Target, a bacterial IrrE N-terminal-like domain-containing protein: MGISLSHARYEEIKQIIVDLFVKYDVSCVPVNGFELATKMGIKVIPYSAIPESKRWLLLKKSEDGFSVEKNIGEWYIYYNDKKDYGRINNTIMHEIGHIVLDHSEDSELAEKEVKFFAKYALVPPVLVHKLELDNPMDIADIFEVSFEAACYAYSYYKKWLQYGSSEYTKYELTLLDLFQGIS

Starting minibinder, 65 residues: MTEEDKNRTEAETRRQLAILLDGLAEAVSEGEAQGVASEDVVIVGMEEVDGRMIVSWRALAELLQ

Co-folded model of the target and the binder:
Amino acid sequence: MGISLSHARYEEIKQIIVDLFVKYDVSCVPVNGFELATKMGIKVIPYSAIPESKRWLLLKKSEDGFSVEKNIGEWYIYYNDKKDYGRINNTIMHEIGHIVLDHSEDSELAEKEVKFFAKYALVPPVLVHKLELDNPMDIADIFEVSFEAACYAYSYYKKWLQYGSSEYTKYELTLLDLFQGIS
Amino acid sequence: MTEEDKNRTEAETRRQLAILLDGLAEAVSEGEAQGVASEDVVIVGMEEVDGRMIVSWRALAELLQ
């Protein structure tokens, strides 16, 4: 078992995600990482924008994508646009997580935080509940995530149902209000 | 290739990536200043000059004419 995040840190990350969604009006399912990045003023550049002769430099840095701060507050996300949509969207959300969680260095802890960030942001369990989804295939279809990601989300949702209180948290109520227009 | 050759090659690779990213950012910024969204900036040339990547671009709309 690798490094574990504290319960308090998980709760903090969820609050950060919800605050981000409120700030930038992320209120539709599926959650679109490209649209969120654009609203945040982040420039999003596909690897294919680079001539093929230089593209290997980007691929050597990351098969999926990475982010760079050119100047304070000026963020760029570069991503491999040969991946399918679910993979690309996850990559963009993953990089947004690094930016929002202020990760300045690679670490096992930072990667664990941002992986949770992306999974929760793409498929919040309270929205799975609201939409009455009861299997991974419907989650994958509605949230436009890979089947593997949908299986994780479904497992997480089942635990959320089992251990959840009869009362929503404040950030869950905020999510429900923000996404009240989805059916 | 010796261990020293591998280290120099990796350092050169990182240098080339850094100047590439700087050049791309400049092209995207120039396009944005002219009202061209980043996704509509088409790279038509790249050349390293004096340790800088000079990136030539055109608006997608101009290329579709």

The site spanned a helical patch of the target (Trp56, Leu57, Leu58, Lys60, Lys61), a loop (Ile50, Pro51) and a neighboring face of strands (Lys43, Ile45, Phe66, Lys70, Tyr76, Tyr78). The binder's second helix lay across it, with Thr13, Gln16, Leu17 and Leu20 on the helical patch, Leu24 on the loop, and Leu21, Ala25, Val28 and Glu32 on the strands. Ile43 and Met46, from the binder's first strand, rested against target Pro51. All structures and effects described here were predicted, and none rests on a binding measurement. Each design was compared with the parent sequence, meaning the best one up to that point.

Ala25→Leu, in the binder's second helix, was predicted to be strongly deleterious. Ala25 had sat against target Lys70 and Tyr76, close enough for its backbone to hydrogen-bond to the tyrosine. With leucine, no reliable model of the complex emerged. The helix probably approached the target too closely here to admit a larger side chain.

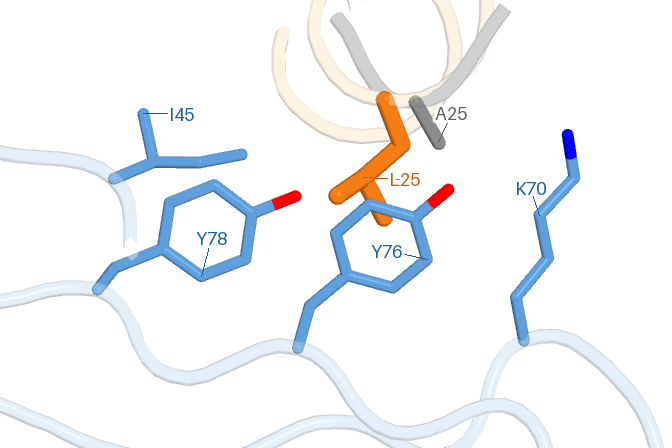
Ala25→Leu laid onto the parent's pose, with the old side chain in gray, the new one in orange, and target Ile45, Lys70, Tyr76 and Tyr78 in blue. The close-ups each come from a single predicted structure, whose polar contacts are dashed; the text follows the consensus of the predictions, so the two can differ.

One helical turn further on, Val28→Thr was also predicted to be strongly deleterious. The valine had touched target Lys43, Ile45 and Tyr76, whereas the threonine design could not be placed with confidence. Threonine has nearly the shape of valine but trades a methyl for a hydroxyl, which suggested that this position needed nonpolar surface close to the backbone.

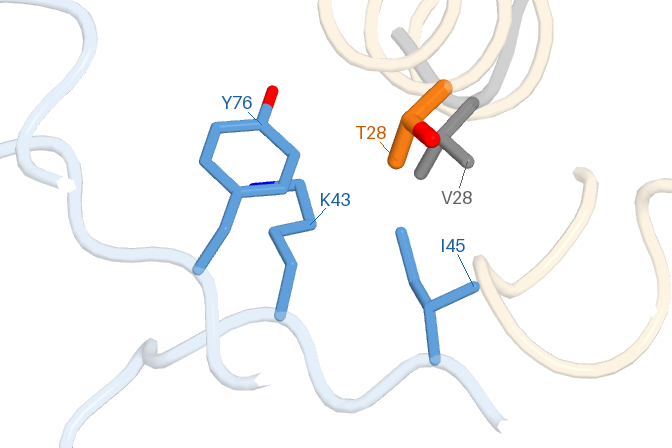
Val28→Thr with target Lys43, Ile45 and Tyr76.

For Leu21→Val, in the middle of the same helix, the predicted effect was deleterious. Leu21 had rested on the rings of target Phe66 and Tyr78, and the binding mode became uncertain without it. Valine is still hydrophobic, but it is shorter and less suited to a helix, so it may have failed to reach those rings.

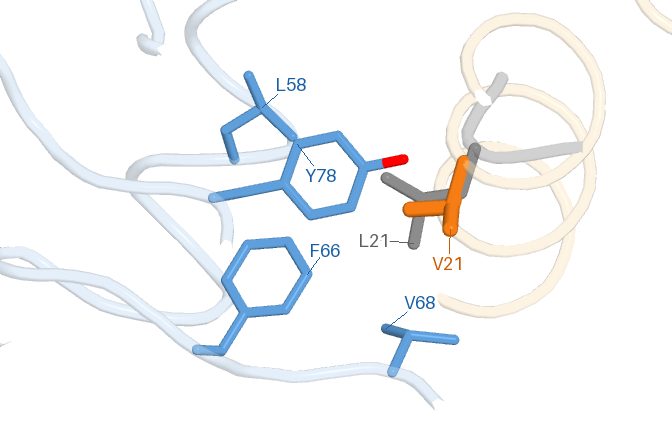
Leu21→Val with target Leu58, Phe66, Val68 and Tyr78.

At the same position, Leu21→Tyr was predicted to be severely deleterious. No dependable pose replaced the one in which leucine met target Phe66 and Tyr78. Together with the valine result, this suggested a hydrophobic space of limited size, poorly matched to a rigid ring with a polar tip.

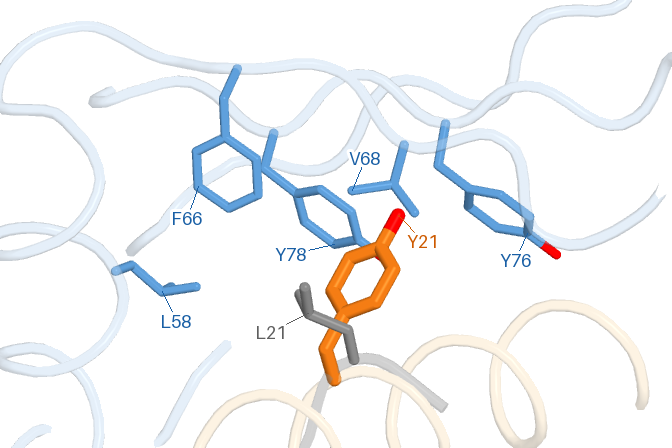
Leu21→Tyr laid onto the parent's pose, among target Leu58, Phe66, Val68, Tyr76 and Tyr78.

A strongly deleterious effect was predicted for Leu20→Glu, also in the second helix. The leucine had lain against target Leu57 and Leu58, and the edited binder found no convincing placement. Burying a carboxylate against these leucines would likely be costly, even with target lysines in the vicinity.

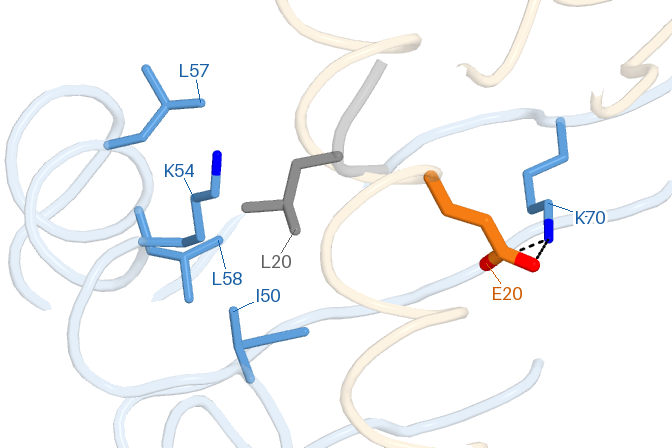
Leu20→Glu with target Ile50, Lys54, Leu57, Leu58 and Lys70.

Asp5→Glu, in the binder's first helix, was predicted to be beneficial. Neither residue kept a consistent contact with the target, although binder Leu24 newly reached target Tyr78. The contacts did not directly explain the gain; glutamate's greater preference for helices may have contributed. Glu5 was carried forward in the parent sequence.

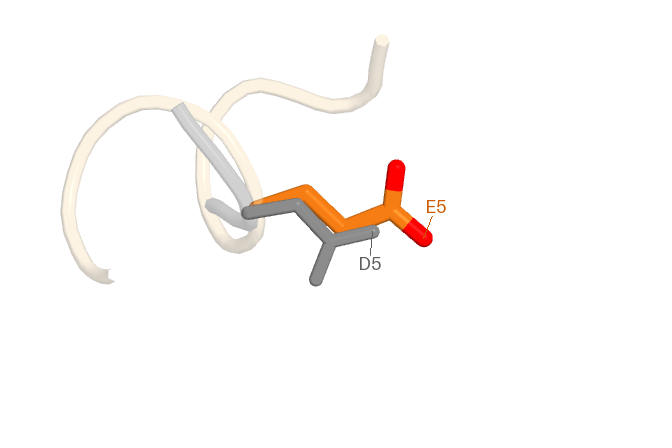
Asp5→Glu, with no target residue near enough to be drawn.

On this background, Leu21→Glu was predicted to be strongly deleterious. The leucine's packing against target Phe66 and Tyr78 gave way to an unreliable model. A charged group presumably suited these rings poorly, and the three replacements together pointed to a need for both leucine's shape and its hydrophobicity.

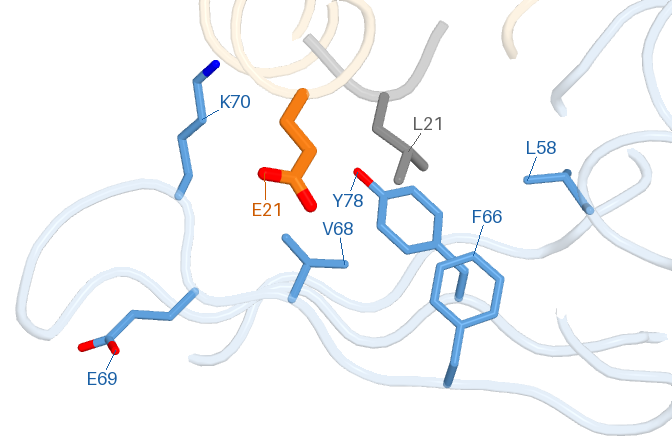
Leu21→Glu laid onto the parent's pose, near target Leu58, Phe66, Val68, Glu69, Lys70 and Tyr78.

The prediction for Val28→Met in the second helix was deleterious. Methionine kept the valine's contacts with target Ile45 and Tyr76 but lost the one with Lys43. Hydrophobicity alone therefore seemed insufficient here, and a flexible chain may have covered the patch less well than a more rigid group.

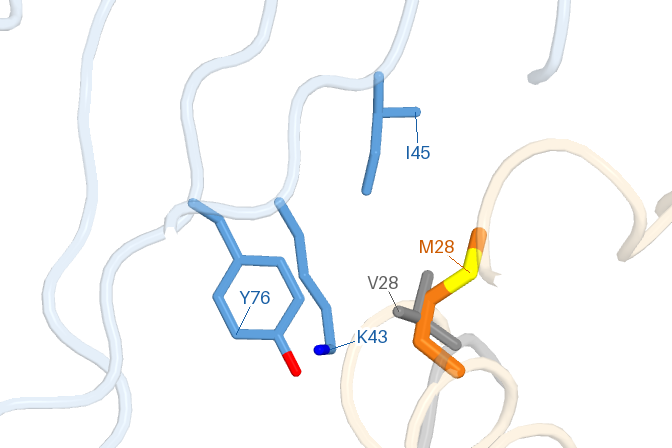
Val28→Met with target Lys43, Ile45 and Tyr76.

Glu39→Asp, in a binder loop, was predicted to be neutral. Glutamate had only grazed target Val44, and aspartate brushed Val44 and Pro46 just as lightly. Shortening a side chain at the rim while keeping its charge apparently mattered little, and the parent sequence retained Glu39.

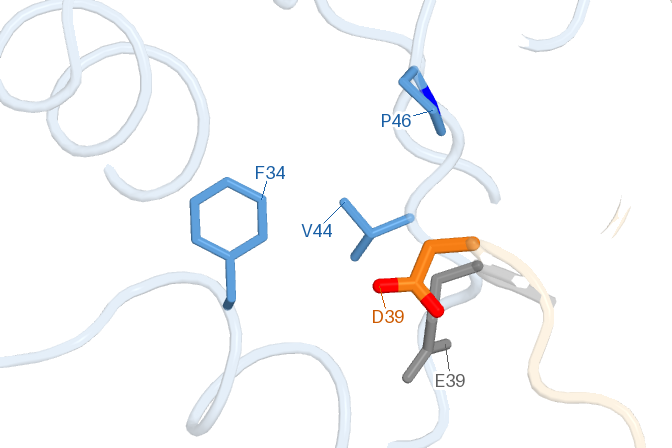
Glu39→Asp with target Phe34, Val44 and Pro46.

In the binder's first strand, Ile43→His was predicted to be highly deleterious. The isoleucine had leaned on target Ala49 and Pro51, and in this parent its backbone also hydrogen-bonded to that of Ala49. The histidine design had no trustworthy pose. A flat, polar imidazole was probably a poor substitute for a branched hydrocarbon on this small nonpolar surface.

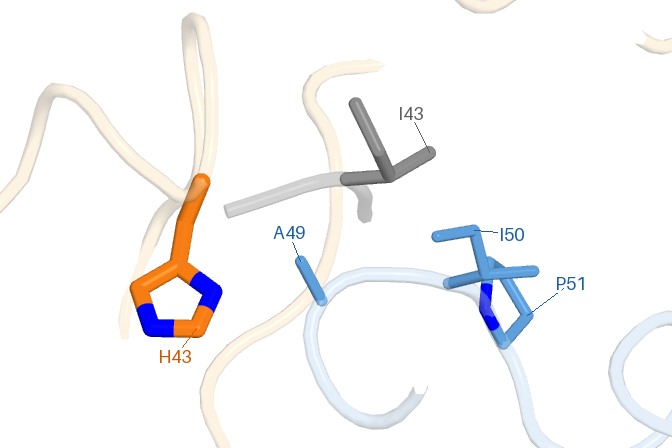
Ile43→His laid onto the parent's pose, beside target Ala49, Ile50 and Pro51.

Back in the second helix, Leu20→Phe was predicted to be strongly deleterious. In the parent sequence, Leu20 now lay against target Ile50 and Leu57; with phenylalanine, the binder's placement was uncertain. Because the edit preserved hydrophobicity, the bulk or flatness of the ring was the likelier problem.

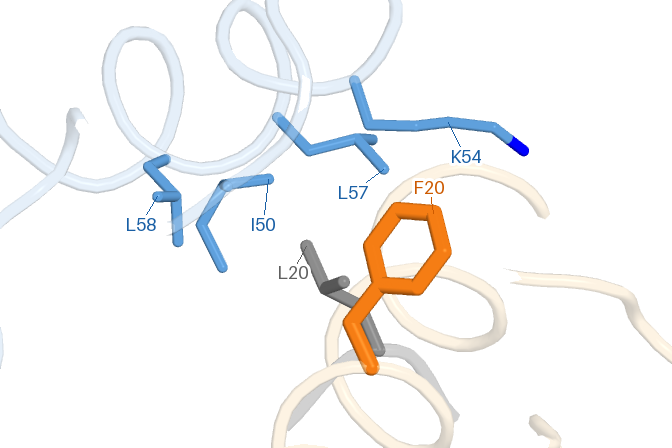
Leu20→Phe with target Ile50, Lys54, Leu57 and Leu58.

Glu32→Asp, toward the end of the second helix, had a strongly deleterious predicted effect. Glu32 had formed a salt bridge with target Lys43, and the aspartate design could not be modelled reliably on the target. Aspartate keeps the charge but is one methylene shorter, so reach may have been decisive, perhaps along with helix stability. The same exchange had been neutral at binder position 39, which made no salt bridge to the target.

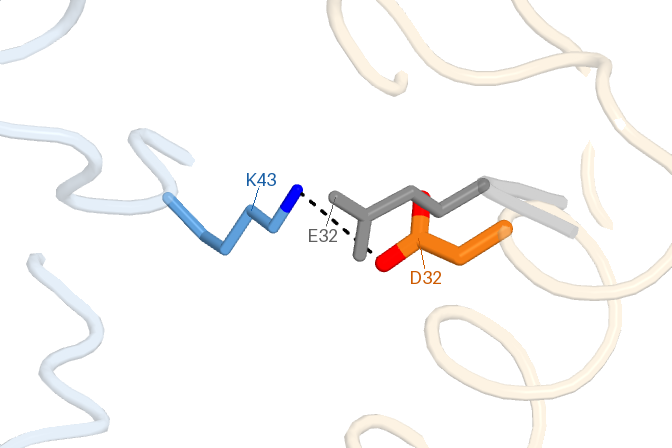
Glu32→Asp with target Lys43.

Arg8→Tyr, in the loop between the binder's first two helices, was predicted to be strongly beneficial. Arginine had made no lasting contact with the target, whereas tyrosine settled against target Trp56, and binder Glu5 now touched that tryptophan too. An aromatic ring offers a broad surface to an indole, and it plausibly extended the interface to the binder's N-terminal segment. Removing a positive charge near a lysine-rich helix may also have helped. Tyr8 joined Glu5 in the parent sequence.

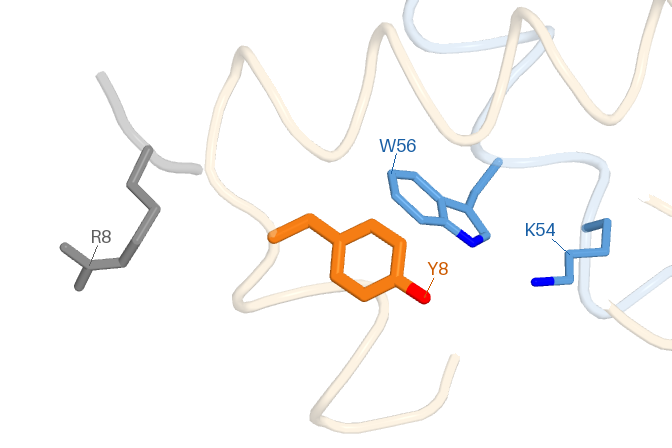
Arg8→Tyr with the old binder laid onto the new pose, beside target Lys54 and Trp56.

Against the updated parent sequence, Leu20→Tyr was predicted to be severely deleterious. Tyrosine kept the leucine's contacts with target Ile50 and Leu57 and added Lys54, but the surrounding interface shifted. Binder Leu17 gained target Leu58, binder Ser29 hydrogen-bonded to target Tyr76, and binder Met46 exchanged target Lys54 for Ile50. Meanwhile, binder Ile43 lost both its backbone hydrogen bond to target Ala49 and its packing against Pro51. As with phenylalanine, a ring seemed too bulky here, and the new contacts may have reflected a displaced binder more than a closer fit.

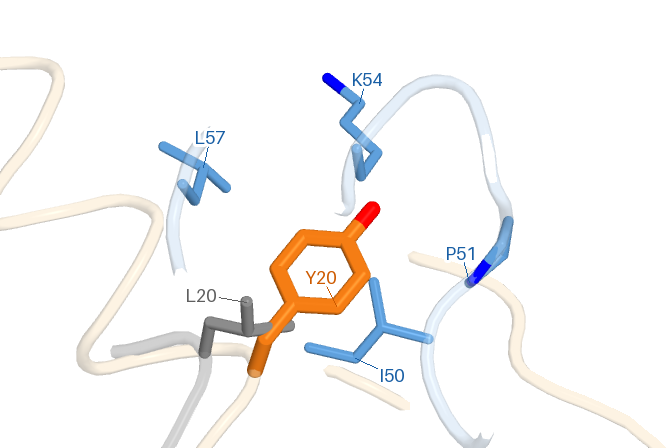
Leu20→Tyr with target Ile50, Pro51, Lys54 and Leu57.

The design carrying Met46→Trp, in the first strand, was predicted to be strongly deleterious. Methionine had touched target Pro51 and Lys54, while tryptophan kept only Lys54, which binder Leu20 now also reached. The large, rigid indole probably could not follow the surface around the proline as methionine had.

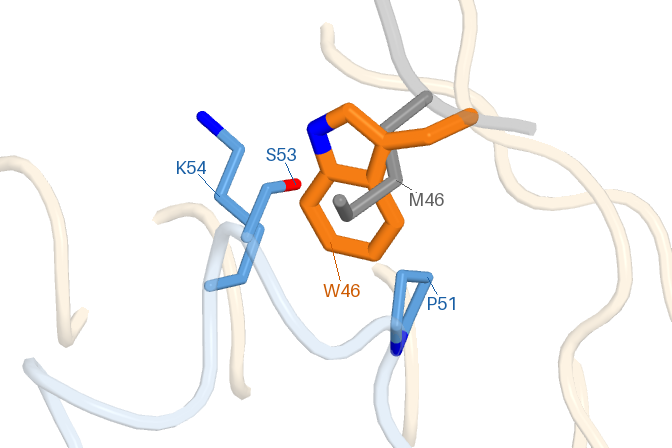
Met46→Trp with target Pro51, Ser53 and Lys54.

For Val28→Tyr, in the second helix, the predicted effect was beneficial. In this parent, valine touched only target Lys43 and Ile45; tyrosine held both and added Tyr76. The backbone hydrogen bond from binder Ala25 to target Tyr76 returned and binder Leu20 gained target Lys54, although binder Ile43 lost its backbone bond to target Ala49. The ring appeared to span the whole patch, unlike methionine, while holding its hydroxyl far from the backbone, unlike threonine. Tyr28 was kept.

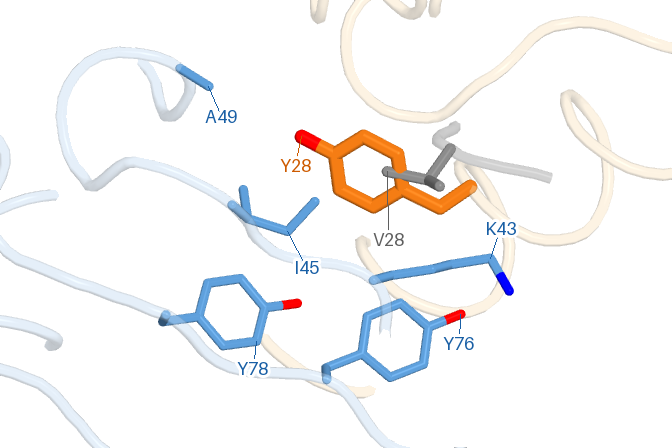
Val28→Tyr with target Lys43, Ile45, Ala49, Tyr76 and Tyr78.

The best design overall was Asp5→Glu/Arg8→Tyr/Val28→Tyr, which ranked far above the start and had a confidently predicted interface: MTEEEKNYTEAETRRQLAILLDGLAEAYSEGEAQGVASEDVVIVGMEEVDGRMIVSWRALAELLQ

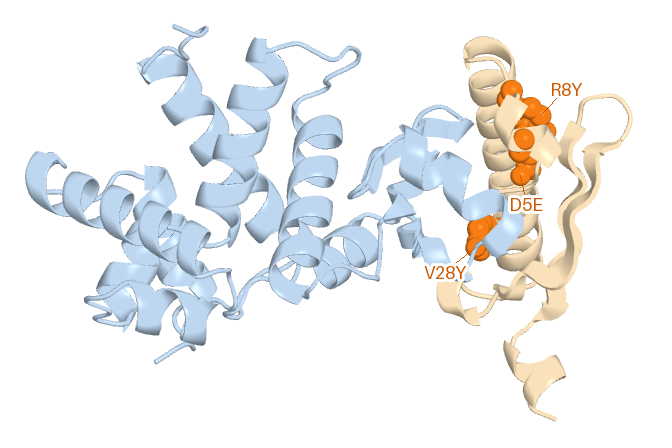
The whole final complex, with the target in pale blue, the binder in pale orange, and the side chains that differ from the start as orange spheres.

The predictions favored a binder helix with a closely fitted aliphatic center: Leu20 against target Leu57, Leu21 against target Phe66 and Tyr78, and a small Ala25 beside target Lys70 and Tyr76. Binder Thr13, Gln16, Leu17 and Leu24 completed this face but were never varied. Alongside the helix, the models preferred the nonpolar Ile43 and Met46 on target Pro51. Near its end they preferred Glu32, an acid long enough to pair with target Lys43.

Aromatic side chains were favored on either side of that center, with Tyr8 on target Trp56 and Tyr28 across target Lys43, Ile45 and Tyr76. Glutamate was preferred at binder position 5. In the final model it formed a salt bridge with target Lys54 and a hydrogen bond to Trp56, although its benefit had appeared before those contacts did. The predictions argued against rings or negative charge at binder positions 20 and 21, shorter side chains at 21 and 32, added bulk at 25 and 46, histidine at 43, and threonine or methionine at 28.